# A nanobody against a bacterial nucleotidyltransferase family protein

An arginine stands out at this site on a bacterial nucleotidyltransferase family protein. It projects from a loop between a helix and a strand, and both the framework and the CDRs of the starting nanobody reach for it. All structures here are predictions, and every outcome comes from scoring their interfaces rather than from measurement.

Target sequence: MINPMLKVPRDKLPEFCRAHHILELAVFGSATRADFRPDESDVDLLVTFDPEAKFGLLAYGRIARELSELFGRRVDLVEKKGLKPAVRESVLGTEEILYAK

Starting nanobody: QVQLVQSGGGLVQAGGSLRLSCAASVRTFSNYVFGWYRQAPGKQRELVADIFPDGGALYADSGKGRFTISRDNAKNTVYLQMNRLKPEDTAVYYCHAKLLGVPGAGAWGQGTQVTVSS

Computed backbone of the complex, before any changes:
Amino acid sequence: MINPMLKVPRDKLPEFCRAHHILELAVFGSATRADFRPDESDVDLLVTFDPEAKFGLLAYGRIARELSELFGRRVDLVEKKGLKPAVRESVLGTEEILYAK
Amino acid sequence: QVQLVQSGGGLVQAGGSLRLSCAASVRTFSNYVFGWYRQAPGKQRELVADIFPDGGALYADSGKGRFTISRDNAKNTVYLQMNRLKPEDTAVYYCHAKLLGVPGAGAWGQGTQVTVSS
Repeated sequence: MINPMLKVPRDKLPEFCRAHHILELAVFGSATRADFRPDESDVDLLVTFDPEAKFGLLAYGRIARELSELFGRRVDLVEKKGLKPAVRESVLGTEEILYAK
Repeated sequence: QVQLVQSGGGLVQAGGSLRLSCAASVRTFSNYVFGWYRQAPGKQRELVADIFPDGGALYADSGKGRFTISRDNAKNTVYLQMNRLKPEDTAVYYCHAKLLGVPGAGAWGQGTQVTVSS
């Protein structure tokens, strides 16, 4: 479950995700737990992009910054396919879907 | 492995200015989100500013309009320009680096004391 202190921009996320070729966006980490601190915690987001989408490092950085603006706090944007094996088990299964195409 | 070495702190009178520097030993400097945080005695560490790979910055309200974060990719260095300093800006300032797209806590600099006298 998502910590109720996290403000999720649910009305803006679908348009944002479509514009940036995002197929799935989920929250994980402290924002899915009771120890989330709304004035201190970053928001960990797990993203899956359309594999046909083409963009560079600057666009990825801009997406992360714009998500941070939408959430009103620093977002750590992580690609699902880039998860290292050691971390994958602790992330998958605990995430909460915010958007799915 | 990221090493962050800070410099530029010190004692300054209220109304004065300081520039903090944070040199990063990384191969892909342009891929990092850098930030400045501060911690006053007895308080929790708080964000001051972030700068993203696209060069865009986000500022906490406490320093907005007075503080400027910048990055120099050629020198692998991040700066925090602090103007019109107030006694309440007194804190240890930490730079932080996190590789975009990689989960984890990131790396912290050693901290730099900033003391603003009235």

Numbering is sequential along each chain, with no antibody scheme applied. The arginine is the target's Arg74, met by the binder's Tyr37, Asp50 and His96. CDR2 lies along the target helix bearing Arg62 and Arg65, while CDR3 follows the strand from Asp76 to Val78. Each variant is built on the baseline, the best design so far, and compared with it. All mutations are in the binder.

## The helix and the Arg74 loop

With p.Asp54Met, computed binding goes down sharply. In the baseline, Asp54 of CDR2 packs against the target's Arg62 and forms a salt bridge with Arg65. Methionine offers these arginines no countercharge, which may be why the variant has no reliable predicted pose.

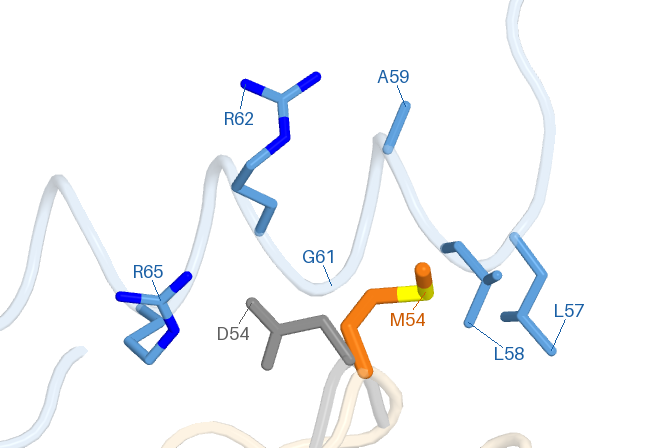
p.Asp54Met laid onto the baseline pose near the target's Arg62 and Arg65, with the old side chain gray, the new one orange and target residues blue. In every panel, a dashed line is a polar contact in that particular model; only those that persist from model to model count as bonds in the text.

The CDR1 mutation p.Phe34Gly ranks about level with the baseline. Phe34 has no steady contact with the target, and glycine only grazes the target's Arg74, so the ring seems to add little to the interface. The baseline stands.

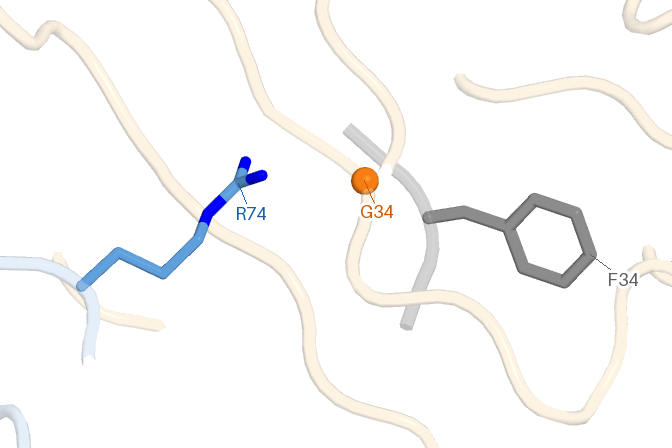
p.Phe34Gly with the target's Arg74.

In CDR3, p.His96Asn outperforms in silico and becomes the baseline. Asparagine keeps the hydrogen bond that histidine makes to the target's Arg74, although the binder's Tyr37 loses its own. Elsewhere, Phe52 gains packing on the target's Ser68, Lys98 a salt bridge with Asp42, and Leu100 packing on Ala64. The smaller amide may satisfy the arginine while letting nearby loops settle closer.

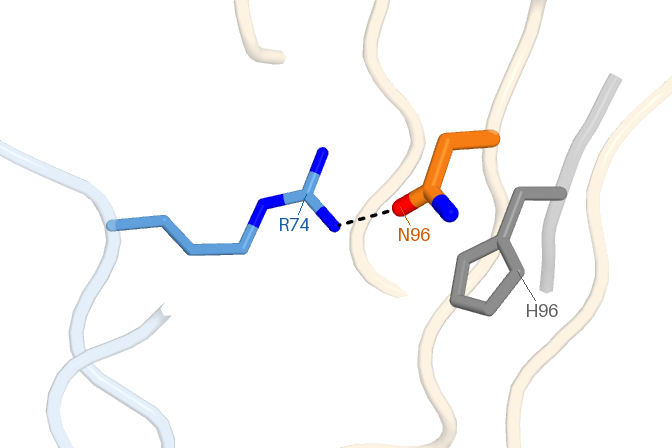
p.His96Asn with the target's Arg74.

The variant p.Asp54Gln is expected to be a much weaker binder. Aspartate packs on the target's Arg62 and Arg65 and pairs with the charge of Arg65, whereas glutamine yields no dependable complex. Polarity without charge apparently cannot do this job.

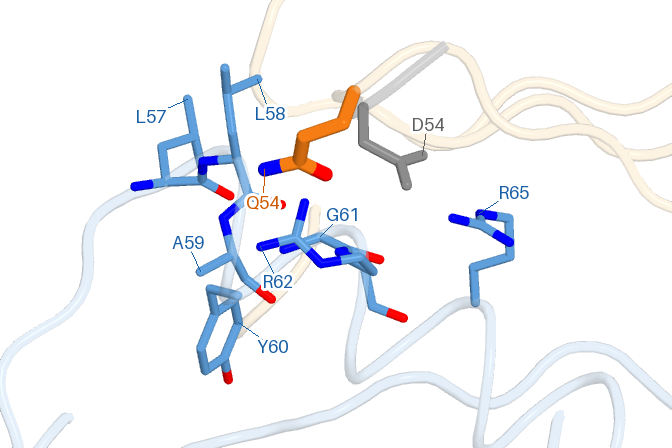
p.Asp54Gln laid onto the baseline pose, near the target's Gly61, Arg62 and Arg65.

## CDR2 along the helix

By the score, p.Leu58Arg is far superior, and it is carried forward. Like leucine before it, the binder's Arg58 lies against the target's Arg65, Ser68 and Glu69. The binder's Pro53 gains packing on the target's Leu57, while Val33 loses its contact with Arg74, Asp50 its salt bridge to Arg74, and Phe52 its packing on Ser68. A long side chain with a charged tip may suit this polar stretch better than leucine, but no salt bridge to Glu69 appears, and the contacts do not explain the size of the gain.

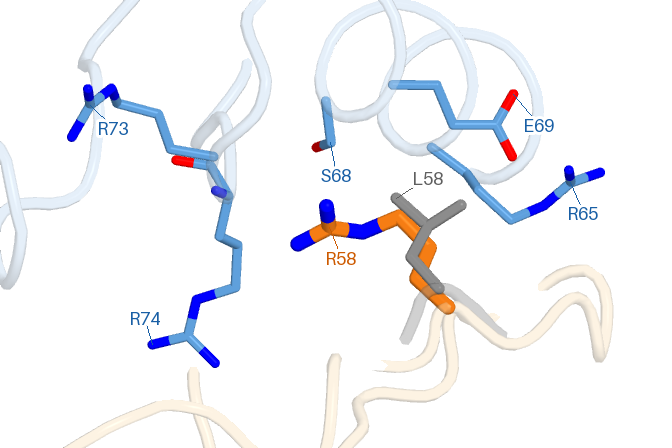
p.Leu58Arg with the target's Arg65, Ser68 and Glu69.

Another arginine substitution, p.Pro53Arg, ranks far worse. Proline rests on the target's Leu57 and Gly61, and the prediction cannot place the variant with confidence. A bulky, charged residue probably fits poorly on this close nonpolar surface, and CDR2 also loses proline's backbone restraint.

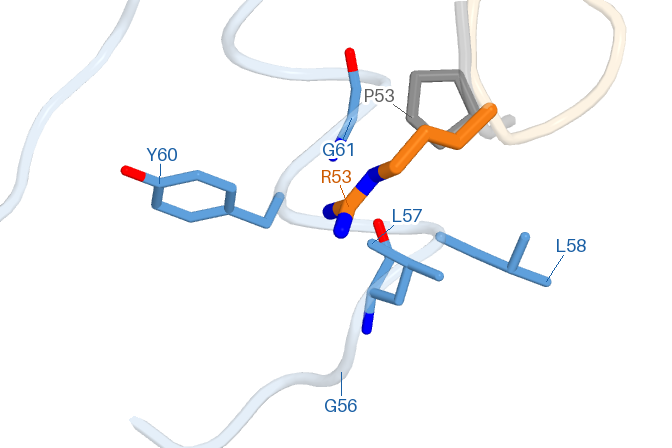
p.Pro53Arg laid onto the baseline pose, near the target's Leu57 and Gly61.

For p.Asp54Gly, the result is heavy underperformance in silico. Asp54 now packs on the target's Leu58, Gly61 and Arg62 and still bridges to Arg65. Glycine removes the side chain, and no convincing pose remains. Since it adds no bulk, crowding alone is unlikely to explain the losses at this position.

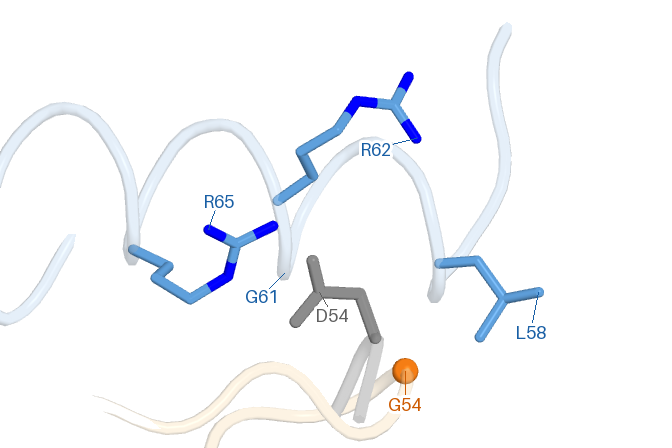
p.Asp54Gly laid onto the baseline pose, near the target's Leu58, Gly61, Arg62 and Arg65.

Together, p.Phe52Val + p.Gly56Glu are far inferior by the score. In the baseline, Phe52 covers the target's Ala64 and Arg65, and Gly56 just brushes Arg65. The variant's placement is uncertain. Valine may cover too little of the helix, or glutamate may disturb the turn in CDR2, but the effects cannot be separated.

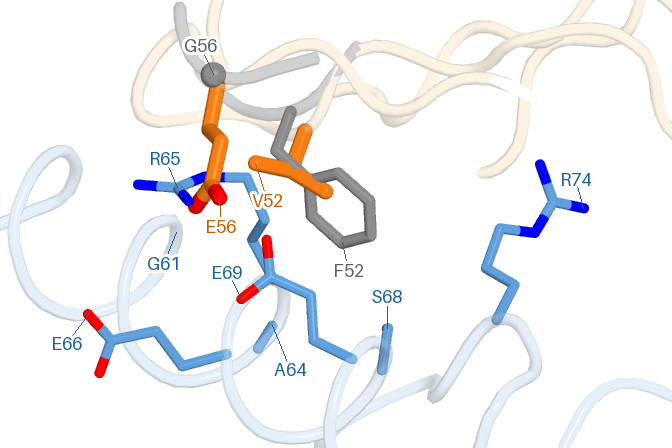
p.Phe52Val + p.Gly56Glu laid onto the baseline pose, near the target's Ala64, Arg65 and Ser68.

## The strand and the helix face

Computed binding goes down steeply with the CDR3 pair p.Lys98Ser + p.Gly101Ile. Lys98 packs and forms a salt bridge with the target's Asp76, which also hydrogen-bonds to the backbone of Gly101. No trustworthy pose emerges for the variant. Serine lacks lysine's reach and charge, and branched isoleucine could obstruct the backbone's approach, so either mutation or both may be responsible.

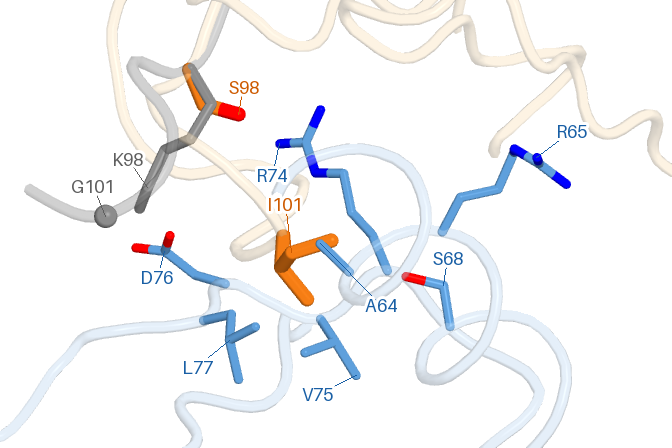
p.Lys98Ser + p.Gly101Ile laid onto the baseline pose, near the target's Arg74, Asp76 and Leu77.

Back in CDR2, p.Phe52Arg is expected to be a far weaker binder. The ring's packing on the target's Ala64 and Arg65 gives way to an unresolved binding mode. Arginine plausibly suffers twice, trading away a flat hydrophobic surface and bringing positive charge next to Arg65.

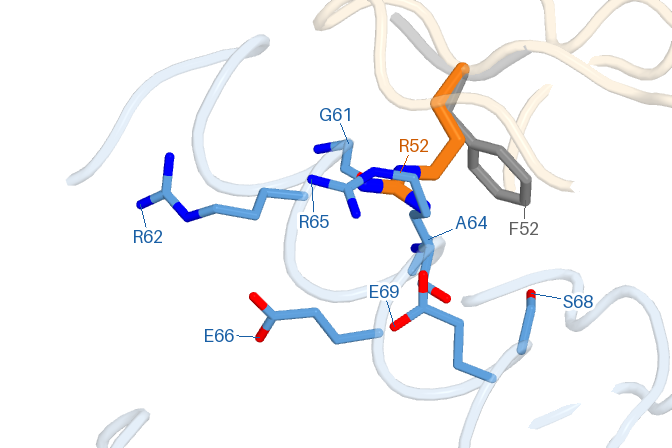
p.Phe52Arg laid onto the baseline pose, near the target's Arg62, Ala64 and Arg65.

The p.Asp54Trp variant ranks much worse. Aspartate sits against the target's Leu58, Gly61 and Arg62, salt-bridged to Arg65, but tryptophan leaves the model unsure of the complex. An indole can stack on arginine, yet here it does not appear to make up for the missing carboxylate.

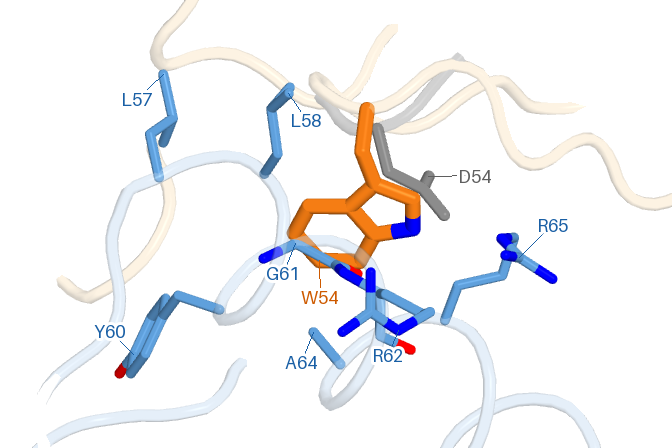
p.Asp54Trp laid onto the baseline pose, near the target's Leu58, Gly61, Arg62 and Arg65.

## Around Arg74, Arg65 and Leu57

The combination p.Phe34Gly + p.Gly106Asn is superior by the score, and both mutations enter the baseline. Position 34 has no steady target contact with either residue. In CDR3, Gly106 has none either, but Asn106 hydrogen-bonds to the target's Arg74. The binder's Lys98 also gains packing on Arg74, while Arg58 leaves Glu69. The new hydrogen bond is a plausible cause, since p.Phe34Gly alone makes little difference on an earlier baseline, but p.Gly106Asn is never tested by itself.

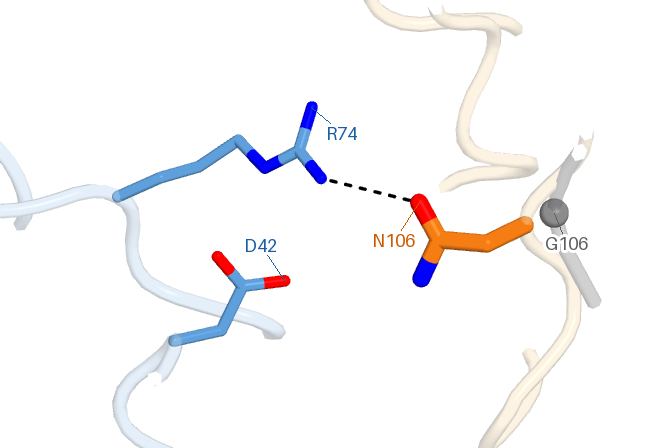
p.Gly106Asn with the target's Asp42 and Arg74.

With p.Asp54Tyr, the design underperforms by a wide margin in silico. Asp54 contacts the target's Gly61, Arg62 and Arg65 and retains its salt bridge, while the tyrosine variant finds no secure pose. A ring with a hydroxyl seems no substitute for a compact negative charge.

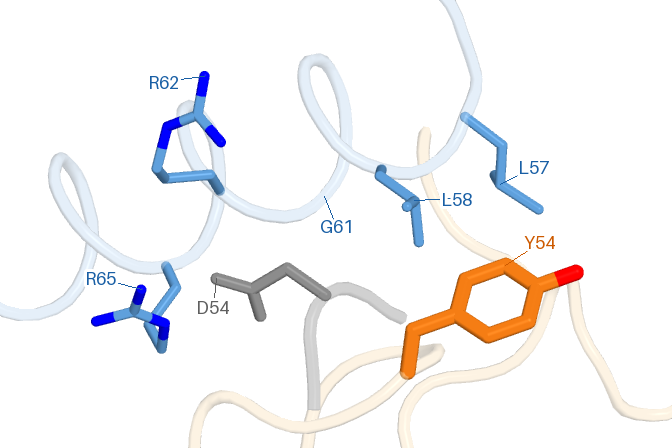
p.Asp54Tyr laid onto the baseline pose, near the target's Gly61, Arg62 and Arg65.

In CDR1, p.Ser30Asn leaves computed binding essentially unchanged. Both small polar residues only skim the target's Leu57, as suits a position on the rim. A salt bridge appears between the binder's framework Arg45 and the target's Glu40 without evident benefit, and the mutation is not kept.

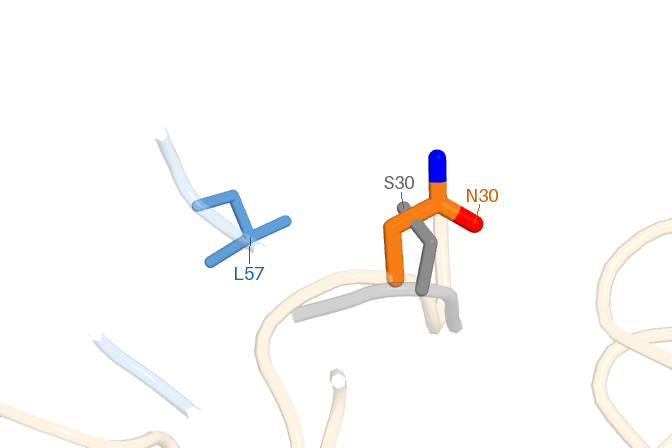
p.Ser30Asn with the target's Leu57.

## Where CDR2 and CDR3 meet the target

The double mutant p.Asp54Asn + p.Gly101Gln is expected to be a much weaker binder. The baseline has Asp54 salt-bridged to the target's Arg65 and Gly101 hydrogen-bonded, backbone to backbone, with Leu77. The variant cannot be positioned reliably. Asparagine keeps aspartate's shape without its charge, which fits the other results at position 54, but glutamine could also disrupt the strand pairing, so neither can be singled out.

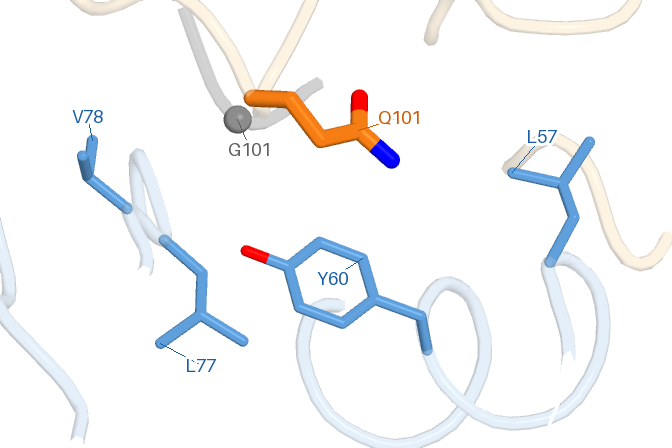
p.Gly101Gln laid onto the baseline pose, near the target's Tyr60, Leu77 and Val78.

Adding a hydroxyl through p.Phe52Tyr ranks worse. Tyrosine keeps the packing on the target's Ala64 and Arg65, adds Gly61 and hydrogen-bonds to Ser68. The binder's Tyr37 and Gln44 gain hydrogen bonds to Arg74 and Glu40, and Asp54 picks up the target's Leu58. However, Pro53 comes off the target's Leu57 and Gly61, and Asp54 also leaves Gly61. The hydroxyl may shift CDR2 out of a close fit worth more than the new bonds.

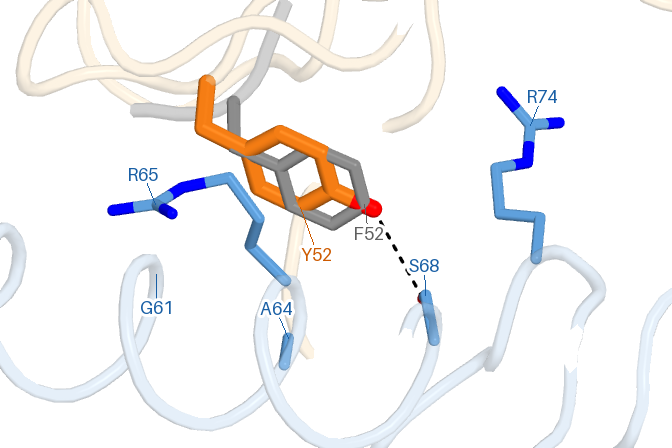
p.Phe52Tyr with the target's Gly61, Ala64, Arg65 and Ser68.

For p.Leu100Asn in CDR3, computed binding goes down by a large amount. Leucine nestles against the target's Tyr60 and Ala64, and with asparagine no credible pose is predicted. The two are similar in size, which suggests that this patch needs a hydrophobic partner.

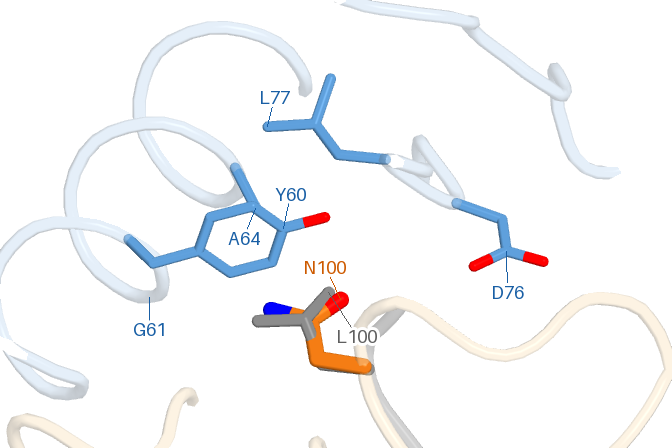
p.Leu100Asn laid onto the baseline pose, near the target's Tyr60 and Ala64.

The CDR2 mutation p.Gly56Leu is inferior by the score. Leucine packs on the target's Arg65, which glycine scarcely reaches, so the contacts do not account for the decline. The turn may depend on backbone angles that glycine adopts most easily.

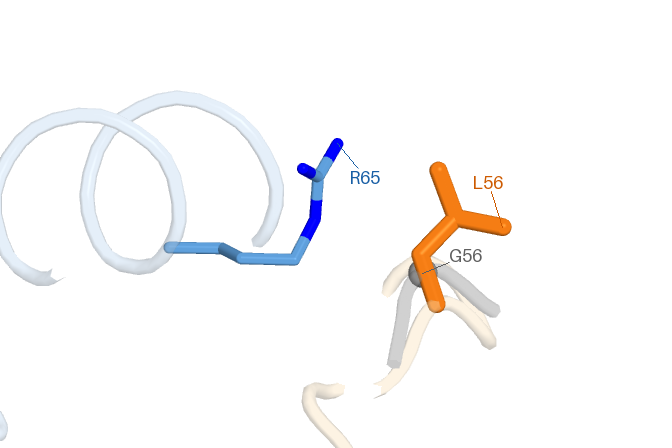
p.Gly56Leu with the target's Arg65.

## What the target wants

The best design carries p.Phe34Gly + p.Leu58Arg + p.His96Asn + p.Gly106Asn. It ranks far better than the starting nanobody, and its interface is predicted with confidence.

Final nanobody: QVQLVQSGGGLVQAGGSLRLSCAASVRTFSNYVGGWYRQAPGKQRELVADIFPDGGARYADSGKGRFTISRDNAKNTVYLQMNRLKPEDTAVYYCNAKLLGVPGANAWGQGTQVTVSS

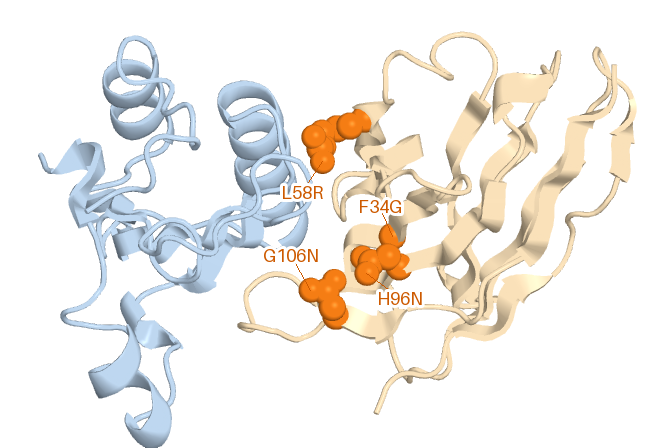
The whole final complex, with the target pale blue, the binder pale orange and side chains that differ from the start as orange spheres.

Along the target helix, the predictions favor aspartate at binder position 54 to pair with Arg65. Every replacement tried is uncharged and fares far worse, and glutamate is untested. Around it, they favor Phe52 over the target's Ala64 and Arg65, Pro53 against Leu57 and Gly61, glycine at 56, and arginine rather than leucine at 58, beside Arg65 and Ser68.

In CDR3, they favor hydrophobic Leu100 on the target's Tyr60 and Ala64, and a small amide at 96 to hydrogen-bond with Arg74, probably joined by another at 106. Lys98, paired with the target's Asp76, and Gly101, bonded to the backbone of Leu77, are worth keeping, although both are changed only in double mutants. Binder positions 30 and 34 appear tolerant of the changes tried.

The predictions argue against removing the charge at 54, placing arginine at 52 or 53, or making 100 polar. They also discourage tyrosine at 52 and leucine at 56, where added contacts come with lower computed binding.